Nanobody design against the BON domain of Deinococcus radiodurans DR_0888

Target sequence: FGKSTADRVKDAFKANPVLAPLGLEVQESRGTVKVTGEVARQSQIGLINAVAGGINGVKNIDVSGVTVLQ

Starting nanobody: EVQLVESGGGVVQPGGSLRLSCAASGFTFSDYSMYWYRQAAGIERELIASIDTDGDTDYVKSVKGRFTISRDNSENTMYLQMNSLRAEDTGLYYCAKQPDYKGDYGGIFDLDNGYWGQGTLVTVSS

Predicted complex (target, then binder):
Amino acid sequence: FGKSTADRVKDAFKANPVLAPLGLEVQESRGTVKVTGEVARQSQIGLINAVAGGINGVKNIDVSGVTVLQ
Amino acid sequence: EVQLVESGGGVVQPGGSLRLSCAASGFTFSDYSMYWYRQAAGIERELIASIDTDGDTDYVKSVKGRFTISRDNSENTMYLQMNSLRAEDTGLYYCAKQPDYKGDYGGIFDLDNGYWGQGTLVTVSS
């Protein structure tokens, strides 16, 4: 049937040329999406929030597991 | 109070162009990344373009090369130039401001009301 919220967030990351190559991991529980991985710039954390925020069922986005390599 | 007001939508034929505007107030515009989303009925809001505080841009594959996001920090306004429009571009277009990262859970984005304008409708139809 339908894809899980985490899978739909992953698909949205893959549709974004900046985020797709980063290999970000996504988990979801009760509307909270946790993203883990590494980004090159602080602005990419904002992009993660923006992309995931458009997905139905996402109430909160936890980026505490994302590190900026610079 | 943060306010975002979209304008510039309309009815155009395939291959046509539109320029959307997002007038912002209630925050220091130049300190935040800004985003355009679109939403067709019954579908999720899709982030389609972003512009950061340095003017660097990002686009989803379906609009890259056709749409251009820009900002004018002196006018507190963001724009979306849409060229080569297709029927699939029909939808309600929203601008959004980068959320503050001061949430209880390390940058939690609360998606309830207040981050979205009313939207501006773009209809691509022959």
């Amino acid at each position: 049937f339908g894809k899980s919220t985490a899978d739909r967030v992953k698909d949205a990351f893959k549709a974004n040329p900046v985020l797709a190559p980063l290999g970000l991991e996504v988990q979801e529980s009760r509307g909270t999406v946790k993203v883990t991985g590494e980004v090159a710039r602080q602005s990419q954390i904002g992009l993660i929030n923006a992309v995931a925020g458009g997905i139905n069922g996402v109430k909160n986005i936890d980026v505490s597991g994302v590190t900026v390599l610079q | 109070e943060v306010q975002l007001v979209e304008s510039g939508g309309g009815v155009v034929q395939p291959g046509g162009s539109l320029r959307l505007s997002c007038a912002a107030s209630g925050f220091t515009f130049s300190d935040y990344s800004m985003y355009w989303y679109r939403q067709a009925a019954g579908i999720e809001r899709e982030l389609i373009a972003s512009i950061d505080t340095d003017g660097d841009t990002d686009y989803v594959k379906s609009v890259k090369g056709r749409f251009t996001i820009s900002r004018d920090n002196s006018e507190n306004t963001m724009y979306l130039q849409m060229n080569s429009l297709r029927a699939e571009d029909t939808g309600l277009y929203y601008c959004a401001k980068q959320p503050d990262y001061k949430g209880d859970y390390g940058g939690i984005f609360d998606l309830d009301n207040g981050y979205w304008g009313q939207g501006t409708l773009v209809t691509v139809s022959s």

The site on this uncharacterized protein spans a helix, target Q42 to G54, and a strand with flanking loops, target V58 to S64. Initially, binder Y35 and Y37 hydrogen-bond to the helix backbone, binder L47 rests on target A50 and V51, and binder D58 reaches target N16, V18 and L47. In CDR3, I108 lies against the strand and L111 against target G53.

Numbering is sequential along each chain, and residues belong to the binder unless marked as the target's. All structures and effects on binding here are computed, not measured. Each variant is compared with the reference, the best design so far.

With Y35→R + D58→H + G107→Q, binding would probably be about the same. R35 and H58 preserve their predecessors' hydrogen bonds, R35 adds one to target N49, and Q107 pairs backbones with target V63. The extra contacts bring no clear advantage, so the starting design remains the reference.

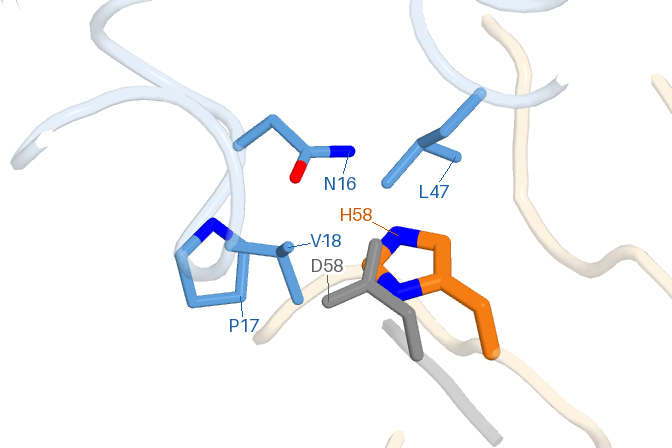
D58→H beside target N16, P17, V18 and L47, with the old side chain gray, the new one orange and target residues blue. Dashes in these pictures mark polar contacts in a single prediction; a bond that most other predictions lack is treated as absent in the text.

Carrying Y35→L + S50→F + G107→H, the nanobody probably binds much like the reference. L35 keeps contact with target A50 but cannot hydrogen-bond to target G46, while F50 covers target G46 and L47. New packing may offset the lost bond.

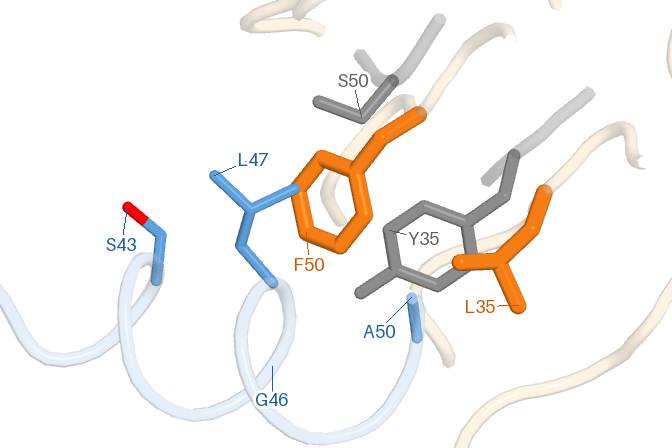
Y35→L + S50→F beside target S43, G46, L47 and A50.

Once Y35→L + S50→L + Y105→R is introduced, binding is expected to stay level. The pose shifts and R105 reaches target S64, but position 35 loses its hydrogen bond and L50, like serine, only grazes target L47.

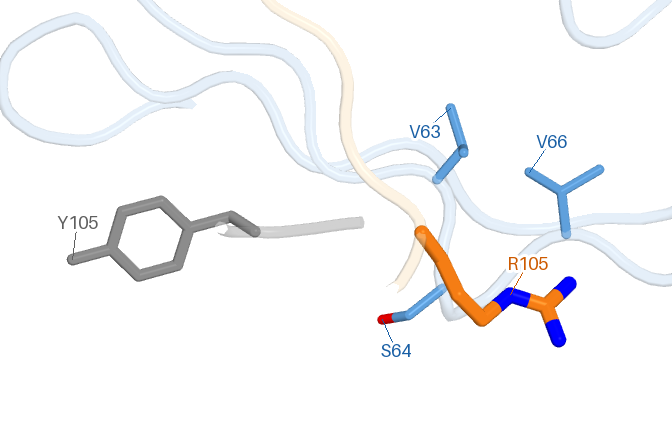
Y105→R near target V63, S64 and V66, with the old binder overlaid on the new pose.

With Y105→K + G106→Y + F109→D present, the predicted hold changes little. Y106 spreads over target I45, V63, S64, V66 and T67, where glycine offered little, and D109 pairs backbones with target I61. A wider footprint does not guarantee a gain.

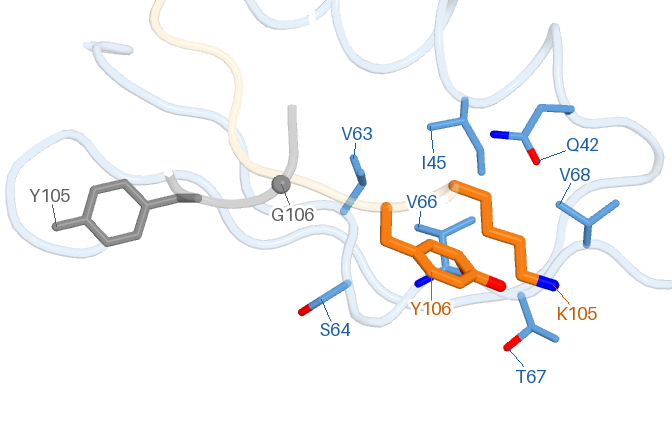
G106→Y + Y105→K near target Q42, I45, V63, S64, V66 and T67, with the old binder overlaid.

For this binder, D58→K + Y101→S + G106→M is predicted to hinder binding slightly. Lysine reverses the charge of a residue that hydrogen-bonds to target N16, but the complex cannot be modelled reliably, so the cause stays open.

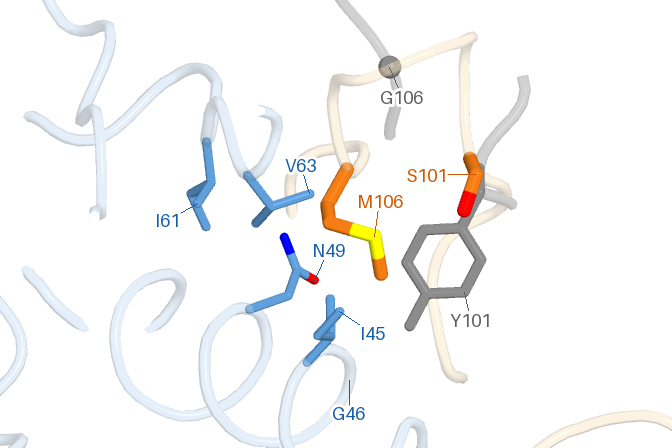
G106→M + Y101→S near target I45, G46, N49, I61 and V63, with the old binder overlaid.

Adding S50→M + D58→N + Y105→H should make little difference to predicted binding. M50 reaches target L47, and H105 stays off the target. N58 retains the hydrogen bond to target N16, which apparently needs no negative charge.

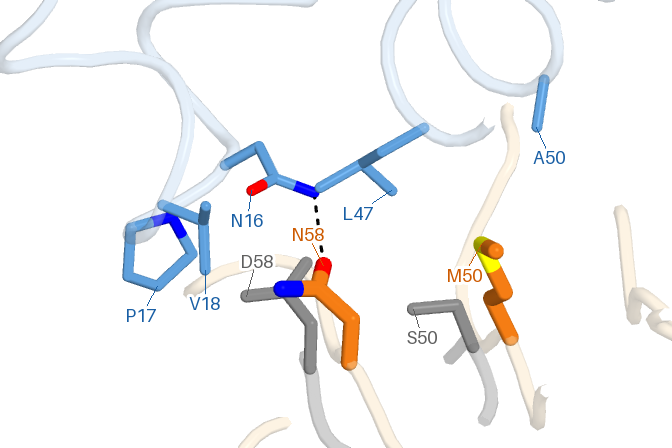
D58→N + S50→M beside target N16, P17, V18, L47 and A50.

If K102→P + D110→S + L111→V were made, binding would probably be largely untouched. Where leucine meets only target G53, V111 also meets target V58, K59 and I61 and bonds to the target K59 backbone. P102 and S110 contribute little contact, and E44 loses its packing against target R8.

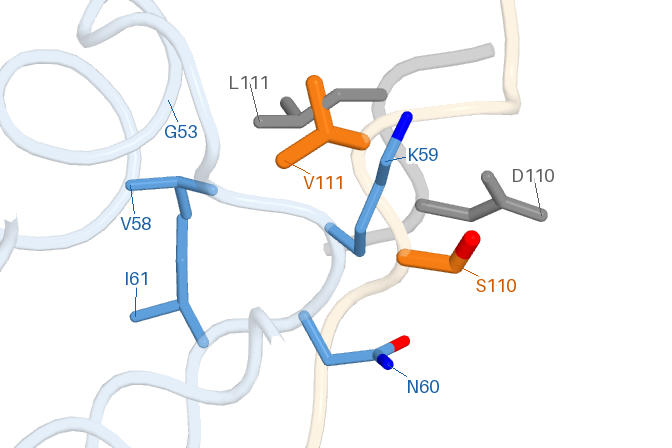
L111→V + D110→S beside target G53, V58, K59, N60 and I61.

Carrying D58→A + K102→D + L111→V, the nanobody is probably a stronger binder, and it becomes the reference. V111 again settles against target V58, K59 and I61. A58 gives up the bond to target N16 but still touches target V18, and D56 gains a salt bridge to target R41. D102 has no stable contact. Since V111 also appears in a neutral variant, the gain may depend on its companions.

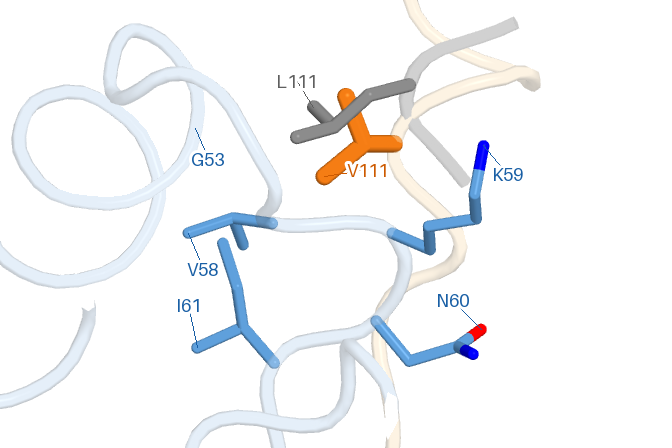
L111→V beside target G53, V58, K59, N60 and I61.

Once S50→L + D56→Q + I108→Y is introduced, binding is expected to fall sharply, and no dependable pose emerges. Glutamine cannot keep the salt bridge to target R41, and tyrosine may be too bulky against target N60 and D62. Neither explanation is tested alone.

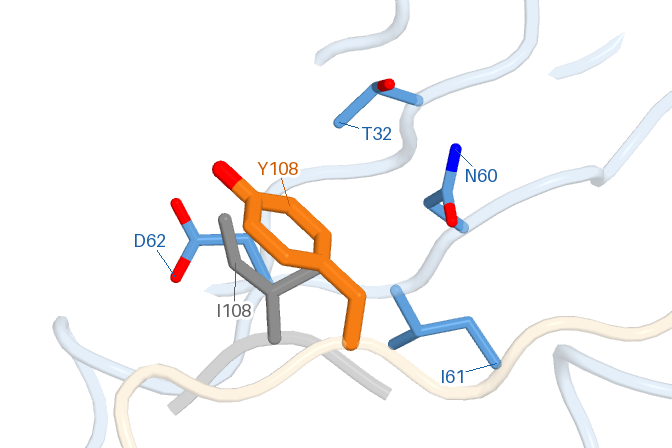
I108→Y near target T32, N60, I61 and D62.

Provided F109→L + G114→I is present, the modelled hold tightens, and both edits are carried forward. Leucine preserves phenylalanine's packing against target N49 and I61 and its backbone bond, so the ring seems unnecessary. I114 reaches target G53, where the absence of a side chain may leave room for a hydrophobic partner.

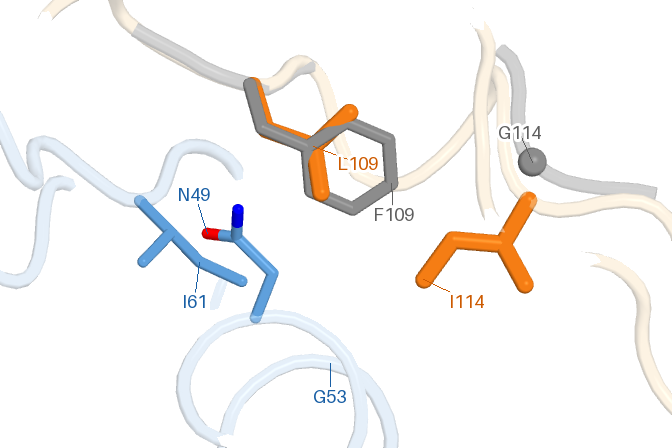
F109→L + G114→I beside target N49, G53 and I61.

For this binder, T53→S + Y105→D is predicted to be neutral. Position 53 has no lasting contact either way. D105 loses tyrosine's contact with target Q42, which therefore looks dispensable.

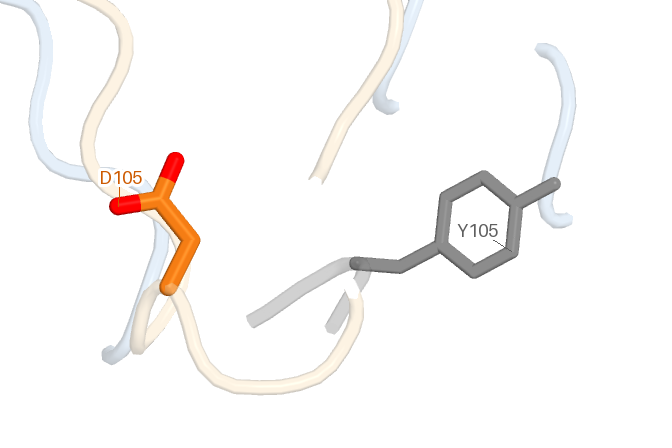
Y105→D with the old binder overlaid and no target residue near enough to draw.

Adding S50→L + A58→V + G107→W should make computed binding much weaker. The pose is uncertain, but tryptophan might disrupt the backbone pairing of G107 with target V63, or valine might crowd target V18. L50 appears in both large losses, although an earlier variant tolerates it.

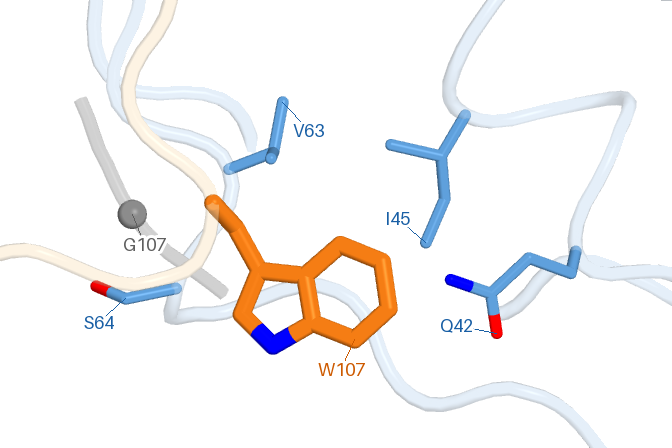
G107→W near target Q42, I45, V63 and S64.

If Y35→F + Y59→H + G106→Y were made, binding would probably stay about the same. F35 lacks the hydroxyl that bonds to target G46 but lies against target L47 and A50. Backbone bonds to target V63 and S64 disappear, perhaps balanced by new contacts from Y101, D104 and Y105.

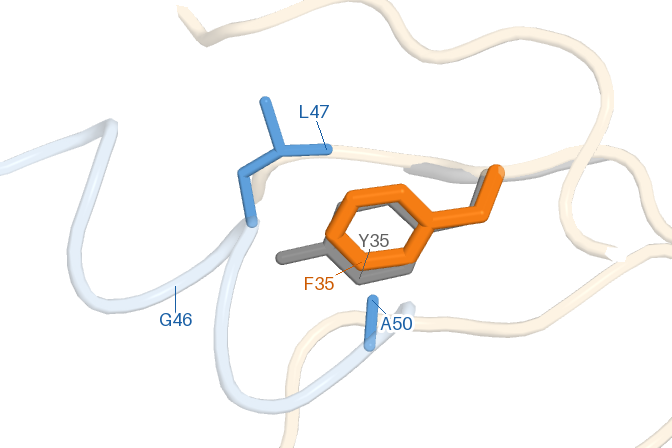
Y35→F beside target G46, L47 and A50.

Carrying Q98→L + D110→R + D112→E, the nanobody is probably a far stronger binder, and it becomes the reference. Unlike glutamine, L98 sits against target G46, as Y35 now does too, suggesting that this part of the helix suits nonpolar cover. R110 only brushes target K59 and N60, E112 has no stable partner, and I114 leaves target G53. The contacts do not fully explain so large a gain, and no edit is isolated.

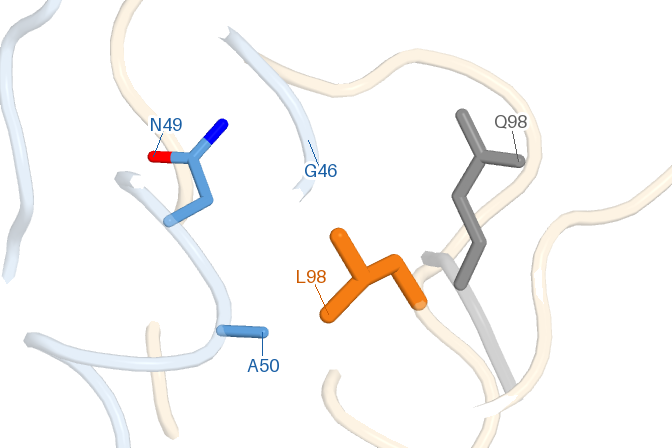
Q98→L beside target G46, N49 and A50.

Once Y59→N + L98→Y + G107→V is introduced, binding is expected to decrease. Y98 lies on target N49 and A50 instead of target G46, which Y35 also releases. V107 loses the backbone bond to target V63. Bulk at 98 or branching at 107 could be responsible.

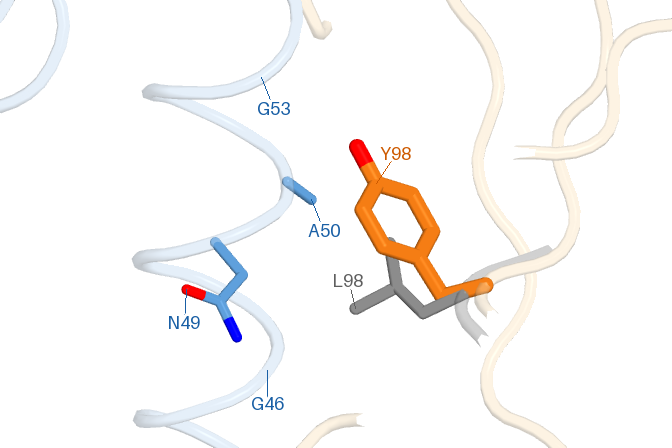
L98→Y beside target G46, N49, A50 and G53.

With Y101→F + G107→Y + R110→E present, the predicted hold is maintained. Y107 keeps the backbone bond to target V63 and touches target S64, so glycine is not essential there. Position 110 stays peripheral with either charge, which argues against arginine driving the earlier gain.

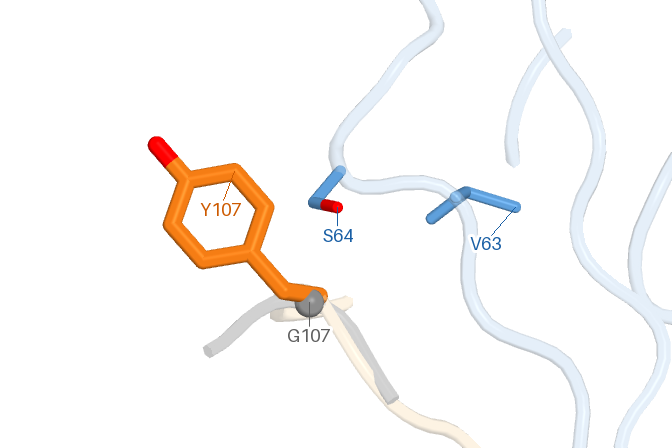
G107→Y beside target V63 and S64.

For this binder, D52→W + L109→S is predicted to hinder binding. W52 touches target S43 and L47, but the salt bridges from positions 52 and 54 to target R41 vanish. S109 keeps its backbone bond while losing contact with target N49, and Y35 releases target G46. The preceding variant loses the same bridges without clear cost, so lost packing may matter more.

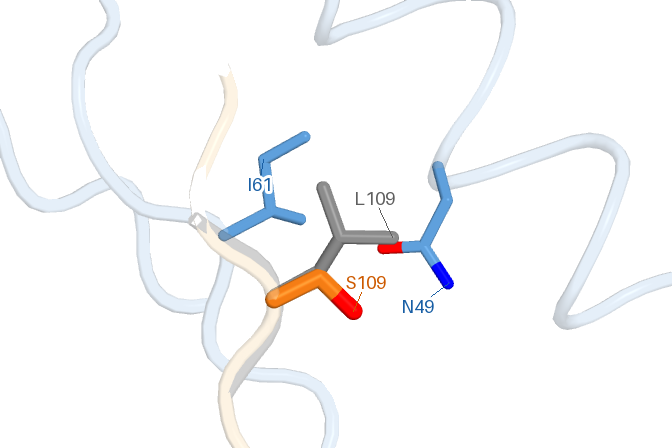
L109→S beside target N49 and I61.

Adding D102→E + R110→N should leave predicted binding much as it is. E102 has no lasting contact, and N110 skims target K59 and N60 as arginine does. The reference stands.

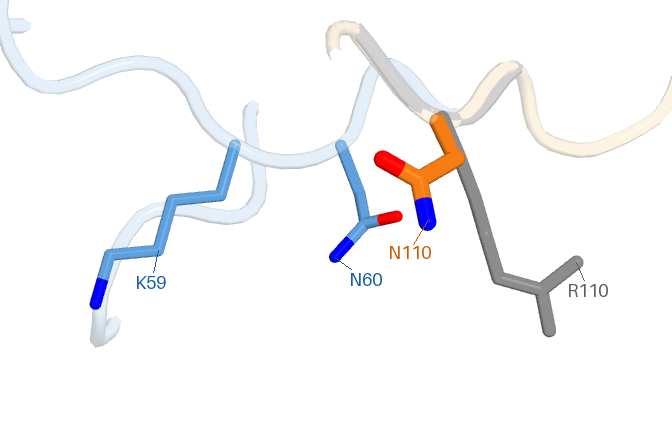
R110→N beside target K59 and N60.

The best design carries D58→A + Q98→L + K102→D + F109→L + D110→R + L111→V + D112→E + G114→I. It is predicted to bind far better than the start, with a confidently modelled interface.

Final sequence: EVQLVESGGGVVQPGGSLRLSCAASGFTFSDYSMYWYRQAAGIERELIASIDTDGDTAYVKSVKGRFTISRDNSENTMYLQMNSLRAEDTGLYYCAKLPDYDGDYGGILRVENIYWGQGTLVTVSS

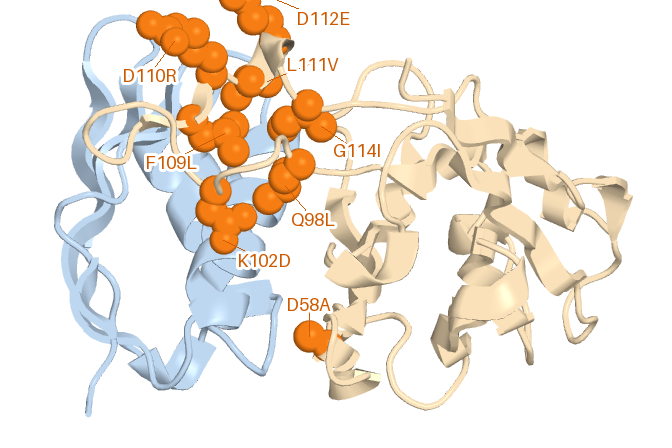
The final complex, with the target pale blue, the binder pale orange and side chains changed from the start as orange spheres.

The predictions favor nonpolar cover over target G46, A50 and V51, supplied by binder L98, Y35, Y37 and L47, although position 35 tolerates several replacements. They also favor CDR3 backbone pairing from positions 107, 109 and 111 to target V63, I61 and K59, supported by aliphatic side chains at 108, 109 and 111. Around this core, D52, D54 and D56 face target R41, E44 pairs with target R8, and a small alanine suffices at 58. Positions 102, 105 and 110 accept varied chemistry.

Because the edits come in groups, the cautions are tentative. The predictions disfavor combinations that put tryptophan at 52 or 107, valine at 107, tyrosine at 98 or 108, serine at 109, glutamine at 56, or lysine or valine at 58, and they leave leucine at 50 suspect. They favor keeping the helix covered and the strand paired over simply adding larger side chains.